Scientist: The starting design is a 94-residue minibinder against RNA 2',3'-cyclic phosphodiesterase from Methanomicrobiales.

Target: MVRAFVAIDLLPSLREAFSIVQEPLRQCSGRLSIVDPELLHITLKFLGELPAEQVVRVSGELKTLKFPPFSVSITGISANNPKDPRVIWAVVEDGGKTAALAEAVGSVIAPLGFSPETRPFRPHITIARVKEYHPDIPRAIAPFYSWNGGGMPVDRILLKKSTLTPQGSIYETLTEVPL

Starting binder: SEEEGKKIAQEYFEIGVKIALAFYNKINKLAKKGLITKEQAIKRFEDRKQFVIDTFKALGLPGLNEGLKKDLLRAIGDVFDDLVDEILMKYPWN

Co-folded model of the target and the binder:
Amino acid sequence: MVRAFVAIDLLPSLREAFSIVQEPLRQCSGRLSIVDPELLHITLKFLGELPAEQVVRVSGELKTLKFPPFSVSITGISANNPKDPRVIWAVVEDGGKTAALAEAVGSVIAPLGFSPETRPFRPHITIARVKEYHPDIPRAIAPFYSWNGGGMPVDRILLKKSTLTPQGSIYETLTEVPL
Amino acid sequence: SEEEGKKIAQEYFEIGVKIALAFYNKINKLAKKGLITKEQAIKRFEDRKQFVIDTFKALGLPGLNEGLKKDLLRAIGDVFDDLVDEILMKYPWN
């Protein structure tokens, strides 16, 4: 069984921009799991646990995807609850194009039995998770509410394998699909 | 030996992950159908997390020193927290 998802990886220059936000978070009291910059991504679709043969079929269908390249920008830092955050993420703005890409991904793999997502897609980049809360955590993210994190072109998507380890998730690229 | 303790800890961790993923799949089905509230999902994950941790403590975890036991239990707890956060992020609850 392979725990798989479809994603956009960040380019190195955009990854580096996140140090301005992630470093204050590393200094907070409590306990945070800070996402390694090499692992930063936008998830397009979670696939769950798949047999290896279904991973091959998903890879094949993803290679048929036709979607024009576009650009995204980072327009701030948010959390699931501003006063009591559990997940902290970067807000992605792209005129709806990442949501359209996520829908297109869902459409090409739907014949393989993946349920379409009927709820609004909101692209985001998870940068940290709160394991033990402290009040300095929401204070550290508040100045970045409207942070301009820069942007990047999106010219490919990846099928990725996720492995849960004692030190957090690690990822392996299974398939790369140019747009 | 330290290497043998790390192998045993990895085996326990993999059992914990399997339990966590099975529970995640159950709750995710309920959330997708709108049959569970945000607060219920958080509570059920917290209860399941604590039950699994307590069960591992009760087993005594032979073959592990105290440092490896603490690291293992923390890592299992973090898996449960990451999985519930994934569900909370997938669905609009309000």

How does it sit?

Colleague: Every structure here, and every rise, fall or tie in affinity, is computed rather than measured. Binder helix 3 makes most of the contacts. Its D78, D82, D85 and E86 form salt bridges with target R31, K131, R86 and R3, respectively, and its M89 rests against target V87, W89 and H124. From helix 1, F13 lies on target L164, T165 and P166.

Scientist: What does D to E at position 81 of the binder do?

Colleague: Predicted affinity is lower. Either acid on helix 3 only grazes target R86 and K131, so the extra length adds no partner. Elsewhere, binder D78 gains a backbone hydrogen bond to target K131 while binder K90 leaves target F46. The contacts give no clear cause.

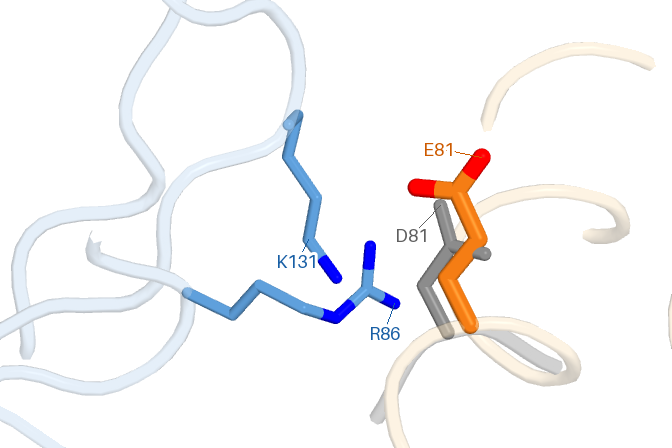
D to E at position 81 beside target R86 and K131, with the old side chain gray, the new one orange and target residues blue. Each close-up shows one of several predicted models, with close polar atoms joined by dashes; the text counts only contacts that most of the models share.

Scientist: And D to F at position 85?

Colleague: That mutant has far lower predicted affinity. The helix 3 aspartate touches target R86 and V87 and pairs with the arginine's charge. Phenylalanine keeps both neighbours and reaches target N80, but cannot form the salt bridge. Binder M89 and K90 also lose target H124 and F46, respectively, suggesting that the ring disturbs nearby packing.

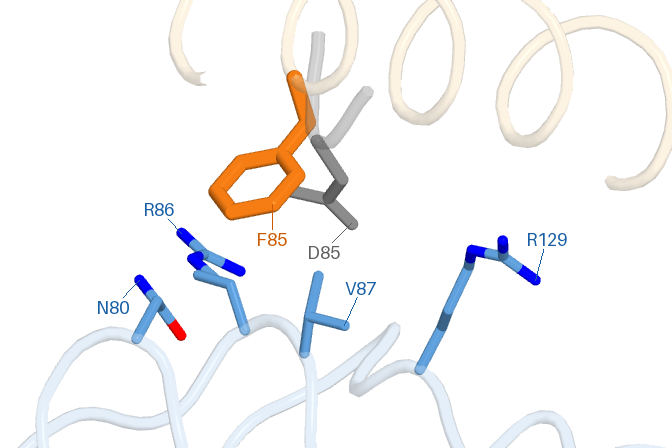
D to F at position 85, with target N80, R86, V87 and R129.

Scientist: What about D to K at position 81 with Y to E at position 91?

Colleague: Together they lower predicted affinity. The lysine reaches target K131 and hydrogen bonds to the backbone of V130, but puts a positive charge near target R86, which may repel it. Loop position 91 only brushes target R119 either way, and binder E86 switches its salt bridge from target R3 to R129. Neither substitution can be blamed alone.

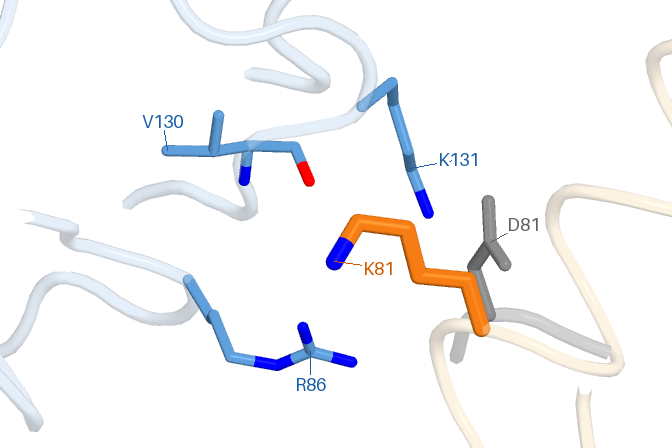
D to K at position 81, with target R86, V130 and K131.

Scientist: How about D to Y at position 85 and K to F at position 90?

Colleague: Predicted affinity comes out lower. Tyrosine gives up the salt bridge to target R86, lying against V87 and R129 and hydrogen bonding to T126. At position 90, near the end of helix 3, phenylalanine meets target T43 and H124, whereas lysine touched F46 and made a backbone hydrogen bond to R119. The new contacts apparently do not repay the losses.

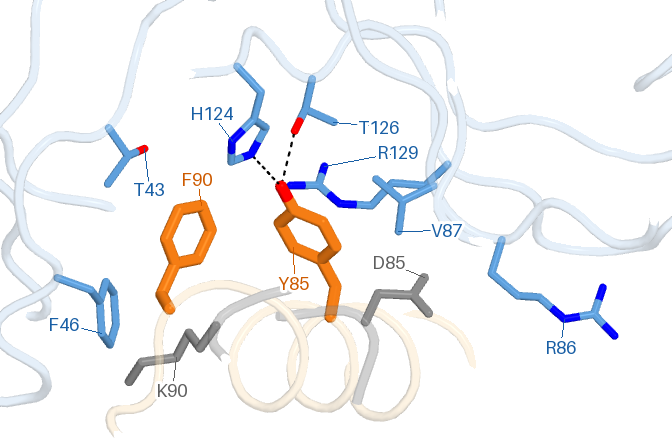
D to Y at position 85 and K to F at position 90, with target T43, F46, R86, V87, H124, T126 and R129.

Scientist: What happens with D to Q at position 82?

Colleague: It leaves predicted affinity far lower. Neutral glutamine trades the salt bridge with target K131 for a hydrogen bond to S169. Binder D78 and D81 now pair with that lysine, and target R31 loses both binder D78 and R74. The original aspartate seems to keep the charge pairs along helix 3 in register.

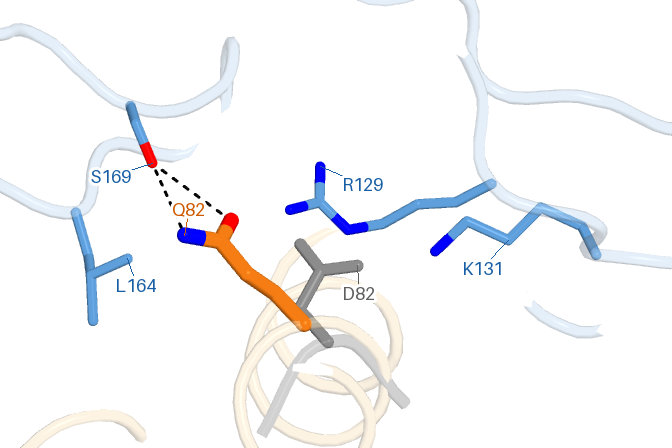
D to Q at position 82, with target R129, K131, L164 and S169.

Scientist: And I to F at position 42?

Colleague: Predicted affinity is higher, and this mutant becomes the parent, the base for further substitutions. The isoleucine on helix 2 has no lasting contact with the target, whereas phenylalanine lies against target R86. An aromatic face suits arginine's flat, positively charged end, which plausibly explains the gain.

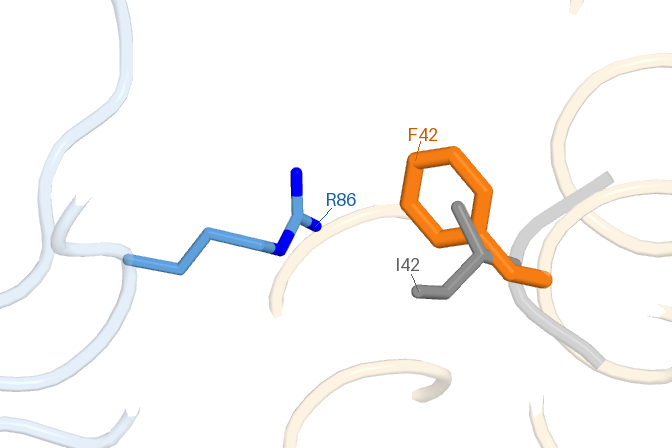
I to F at position 42, with target R86.

Scientist: What about Q to R at position 10 with F to N at position 42?

Colleague: The pair gives lower predicted affinity than the parent. On helix 1, arginine settles against target P166, which glutamine only skimmed. Asparagine replaces the ring's packing on target R86 with a hydrogen bond. Binder L21 also loses target R3 and L164, and binder E86 loses F46. Removing the ring may be the cost, though this mutant does not isolate it.

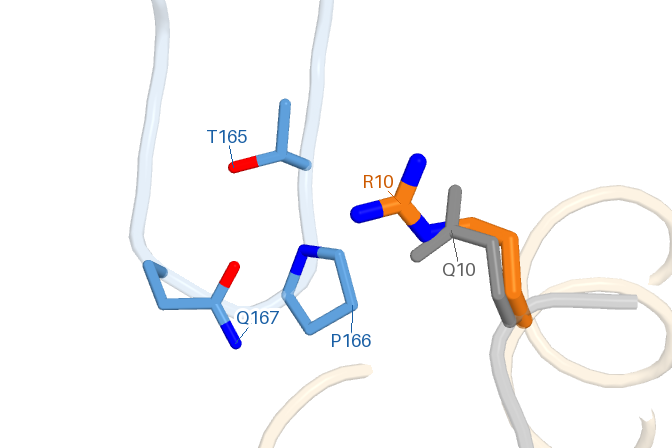
Q to R at position 10, with target T165, P166 and Q167.

Scientist: And F to V at position 13 with F to W at position 42?

Colleague: Predicted affinity is far lower. Valine retains target L164 and P166 but loses T165, while tryptophan still meets target R86. The binder shifts, making new contacts around target L164 and P166, but its L21 loses target R3 and L164, and its N25 loses a hydrogen bond to target E49. Either the smaller residue at 13 or the larger ring at 42 could be responsible.

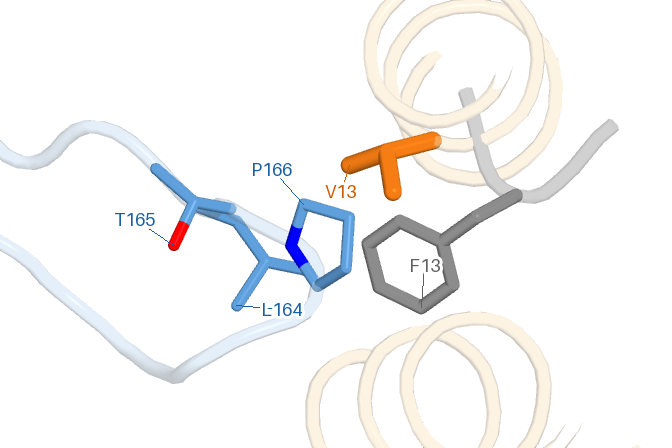
F to V at position 13, with target L164, T165 and P166.

Scientist: What does F to K at position 42 do?

Colleague: The result is far lower predicted affinity. Lysine makes no stable target contact where the ring lay on target R86, and binder L21, N25 and E86 lose target L164, E49 and F46, respectively. A flexible, positive side chain is probably a poor partner for that arginine.

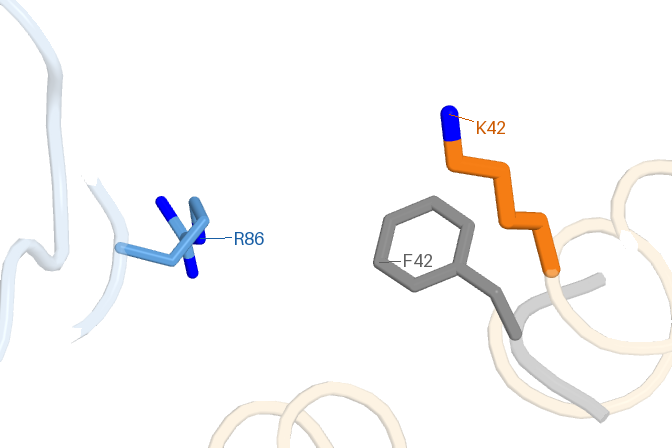
F to K at position 42, with target R86.

Scientist: How do F to H at position 13 and Y to M at position 91 fare?

Colleague: Their predicted affinity is much lower. Histidine keeps target T165 and P166 but loses L164, as does binder L21, and the hydrogen bond from binder N25 to target E49 goes. Methionine drops tyrosine's faint contact with target R119. Both replacements of F13 fit a need for a large hydrophobic residue there, though each comes with another substitution.

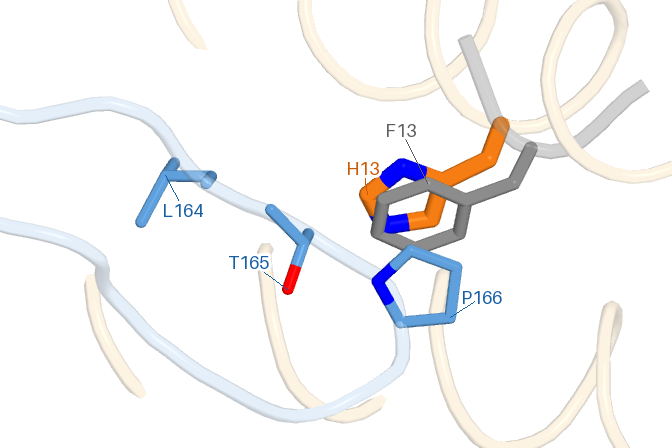
F to H at position 13, with target L164, T165 and P166.

Scientist: What about K to E at position 38 with D to V at position 85?

Colleague: This mutant has higher predicted affinity and becomes the parent. On helix 2, glutamate hydrogen bonds to target N80, where lysine had no steady partner. Valine gives up the salt bridge to target R86 and sits against V87 and R129, while binder D78 gains a backbone hydrogen bond to target K131. So that bridge is dispensable here. Compact valine may fit where aromatic rings do not, but its share of the gain is unknown.

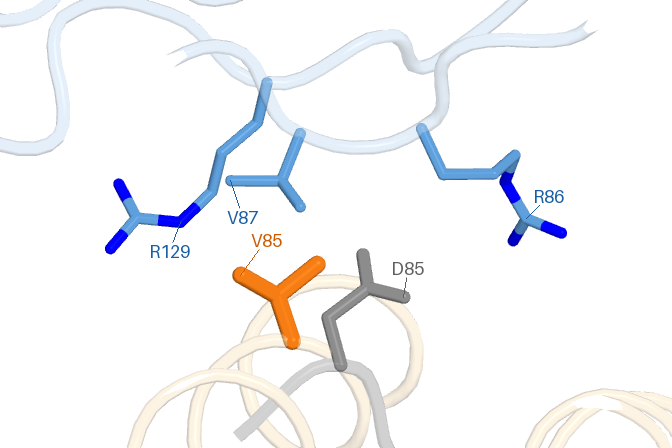
D to V at position 85, with target R86, V87 and R129.

Scientist: And V to A at position 84 with M to E at position 89?

Colleague: Predicted affinity is about the same, so the parent stays. Neither residue at 84 engages the target. Glutamate at 89 keeps target H124 and loses V87 and W89, but adds a hydrogen bond to T126, which may offset the lost hydrophobic packing.

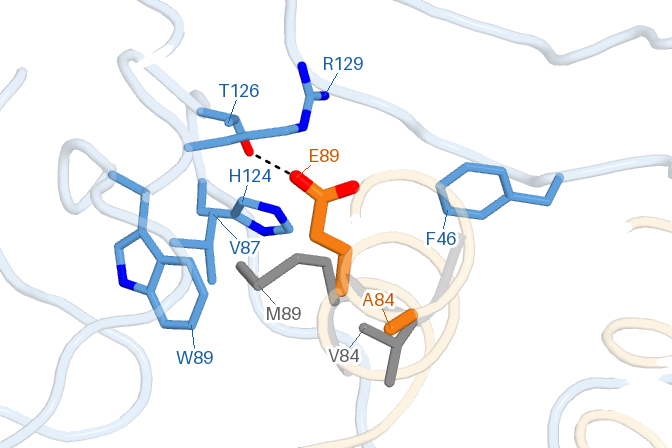
M to E at position 89 and V to A at position 84, with target F46, V87, W89, H124, T126 and R129.

Scientist: What comes of A to L at position 41 and K to Q at position 90?

Colleague: They give higher predicted affinity, and both pass into the parent. Their own contacts do not explain it: position 41 has no steady target contact before or after, and glutamine touches target F46 as lysine did. Elsewhere, binder K32 gains a backbone hydrogen bond to target R119, binder D81 a salt bridge with target R86, and binder L88 contact with target N80. The benefit may be indirect, through how the helices settle.

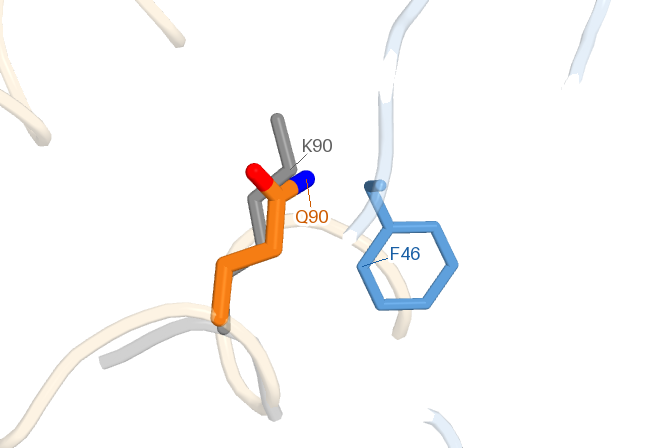
K to Q at position 90, with target F46.

Scientist: And L to F at position 83 with E to R at position 86?

Colleague: Predicted affinity ends up far lower. Phenylalanine rests on target L164, which leucine only grazed, but binder L21 loses that residue and target R3. The new arginine keeps target F46 while replacing the salt bridge to target R3 with a like charge close by. Repulsion is a likely cause, although crowding by the ring could contribute.

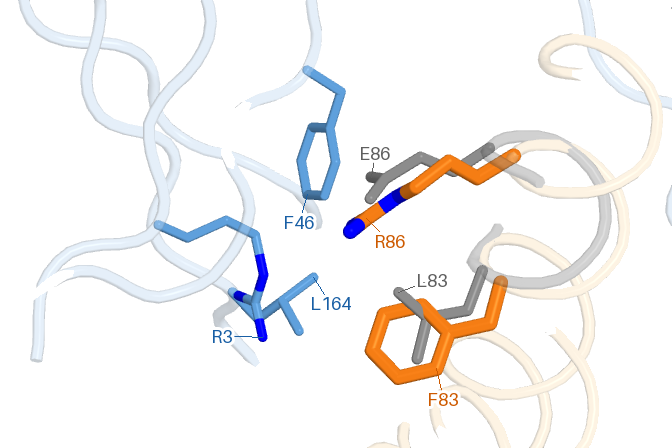
E to R at position 86 and L to F at position 83, with target R3, F46 and L164.

Scientist: What about N to L at position 25 with E to S at position 38?

Colleague: Predicted affinity is essentially unchanged, and the parent is kept. Leucine on helix 1 only brushes target E49, losing asparagine's hydrogen bond. Binder E38 by now hardly reaches target N80, and serine has no steady contact. Neither polar contact appears essential.

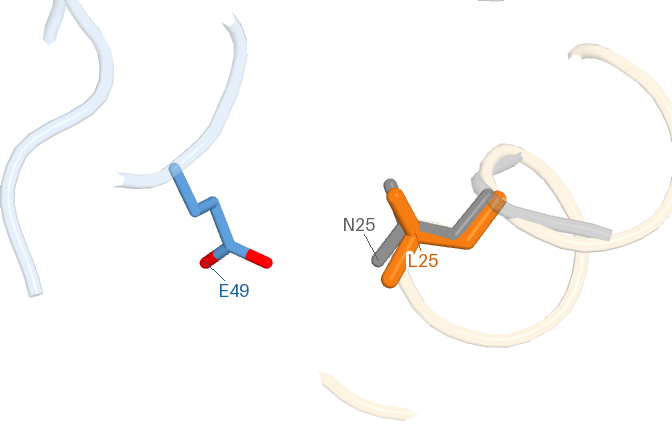
N to L at position 25, with target E49.

Scientist: Which design is best overall?

Colleague: The one carrying K to E at position 38, A to L at position 41, I to F at position 42, D to V at position 85 and K to Q at position 90. Its predicted affinity is far higher than the starting design's, and its interface is modelled with confidence.

Final binder: SEEEGKKIAQEYFEIGVKIALAFYNKINKLAKKGLITEEQLFKRFEDRKQFVIDTFKALGLPGLNEGLKKDLLRAIGDVFDDLVVEILMQYPWN

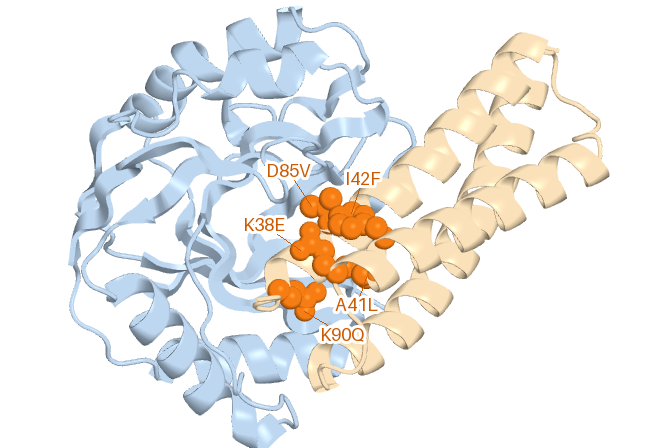
The final complex, with the target pale blue, the binder pale orange and side chains that differ from the start as orange spheres.

Scientist: So what does this target want from a binder?

Colleague: The predictions favor an acidic helix facing the target's positive residues, with binder D78, D81, D82 and E86 pairing with target R31, R86, K131 and R3. Around it they favor hydrophobic packing: binder F13 on target L164 to P166, binder L21 on target R3 and L164, and binder F42 on target R86, the only gain traced to a single substitution. Compact valine at 85 and neutral glutamine at 90 belong to favored pairs, while position 89 seems to accept methionine or glutamate.

They disfavor glutamine in place of the acid at 82 and lysine at 42, along with aromatic bulk at 85. On the less direct evidence of paired substitutions, they also argue against positive charges at binder positions 81 and 86, and against a smaller or more polar residue at 13.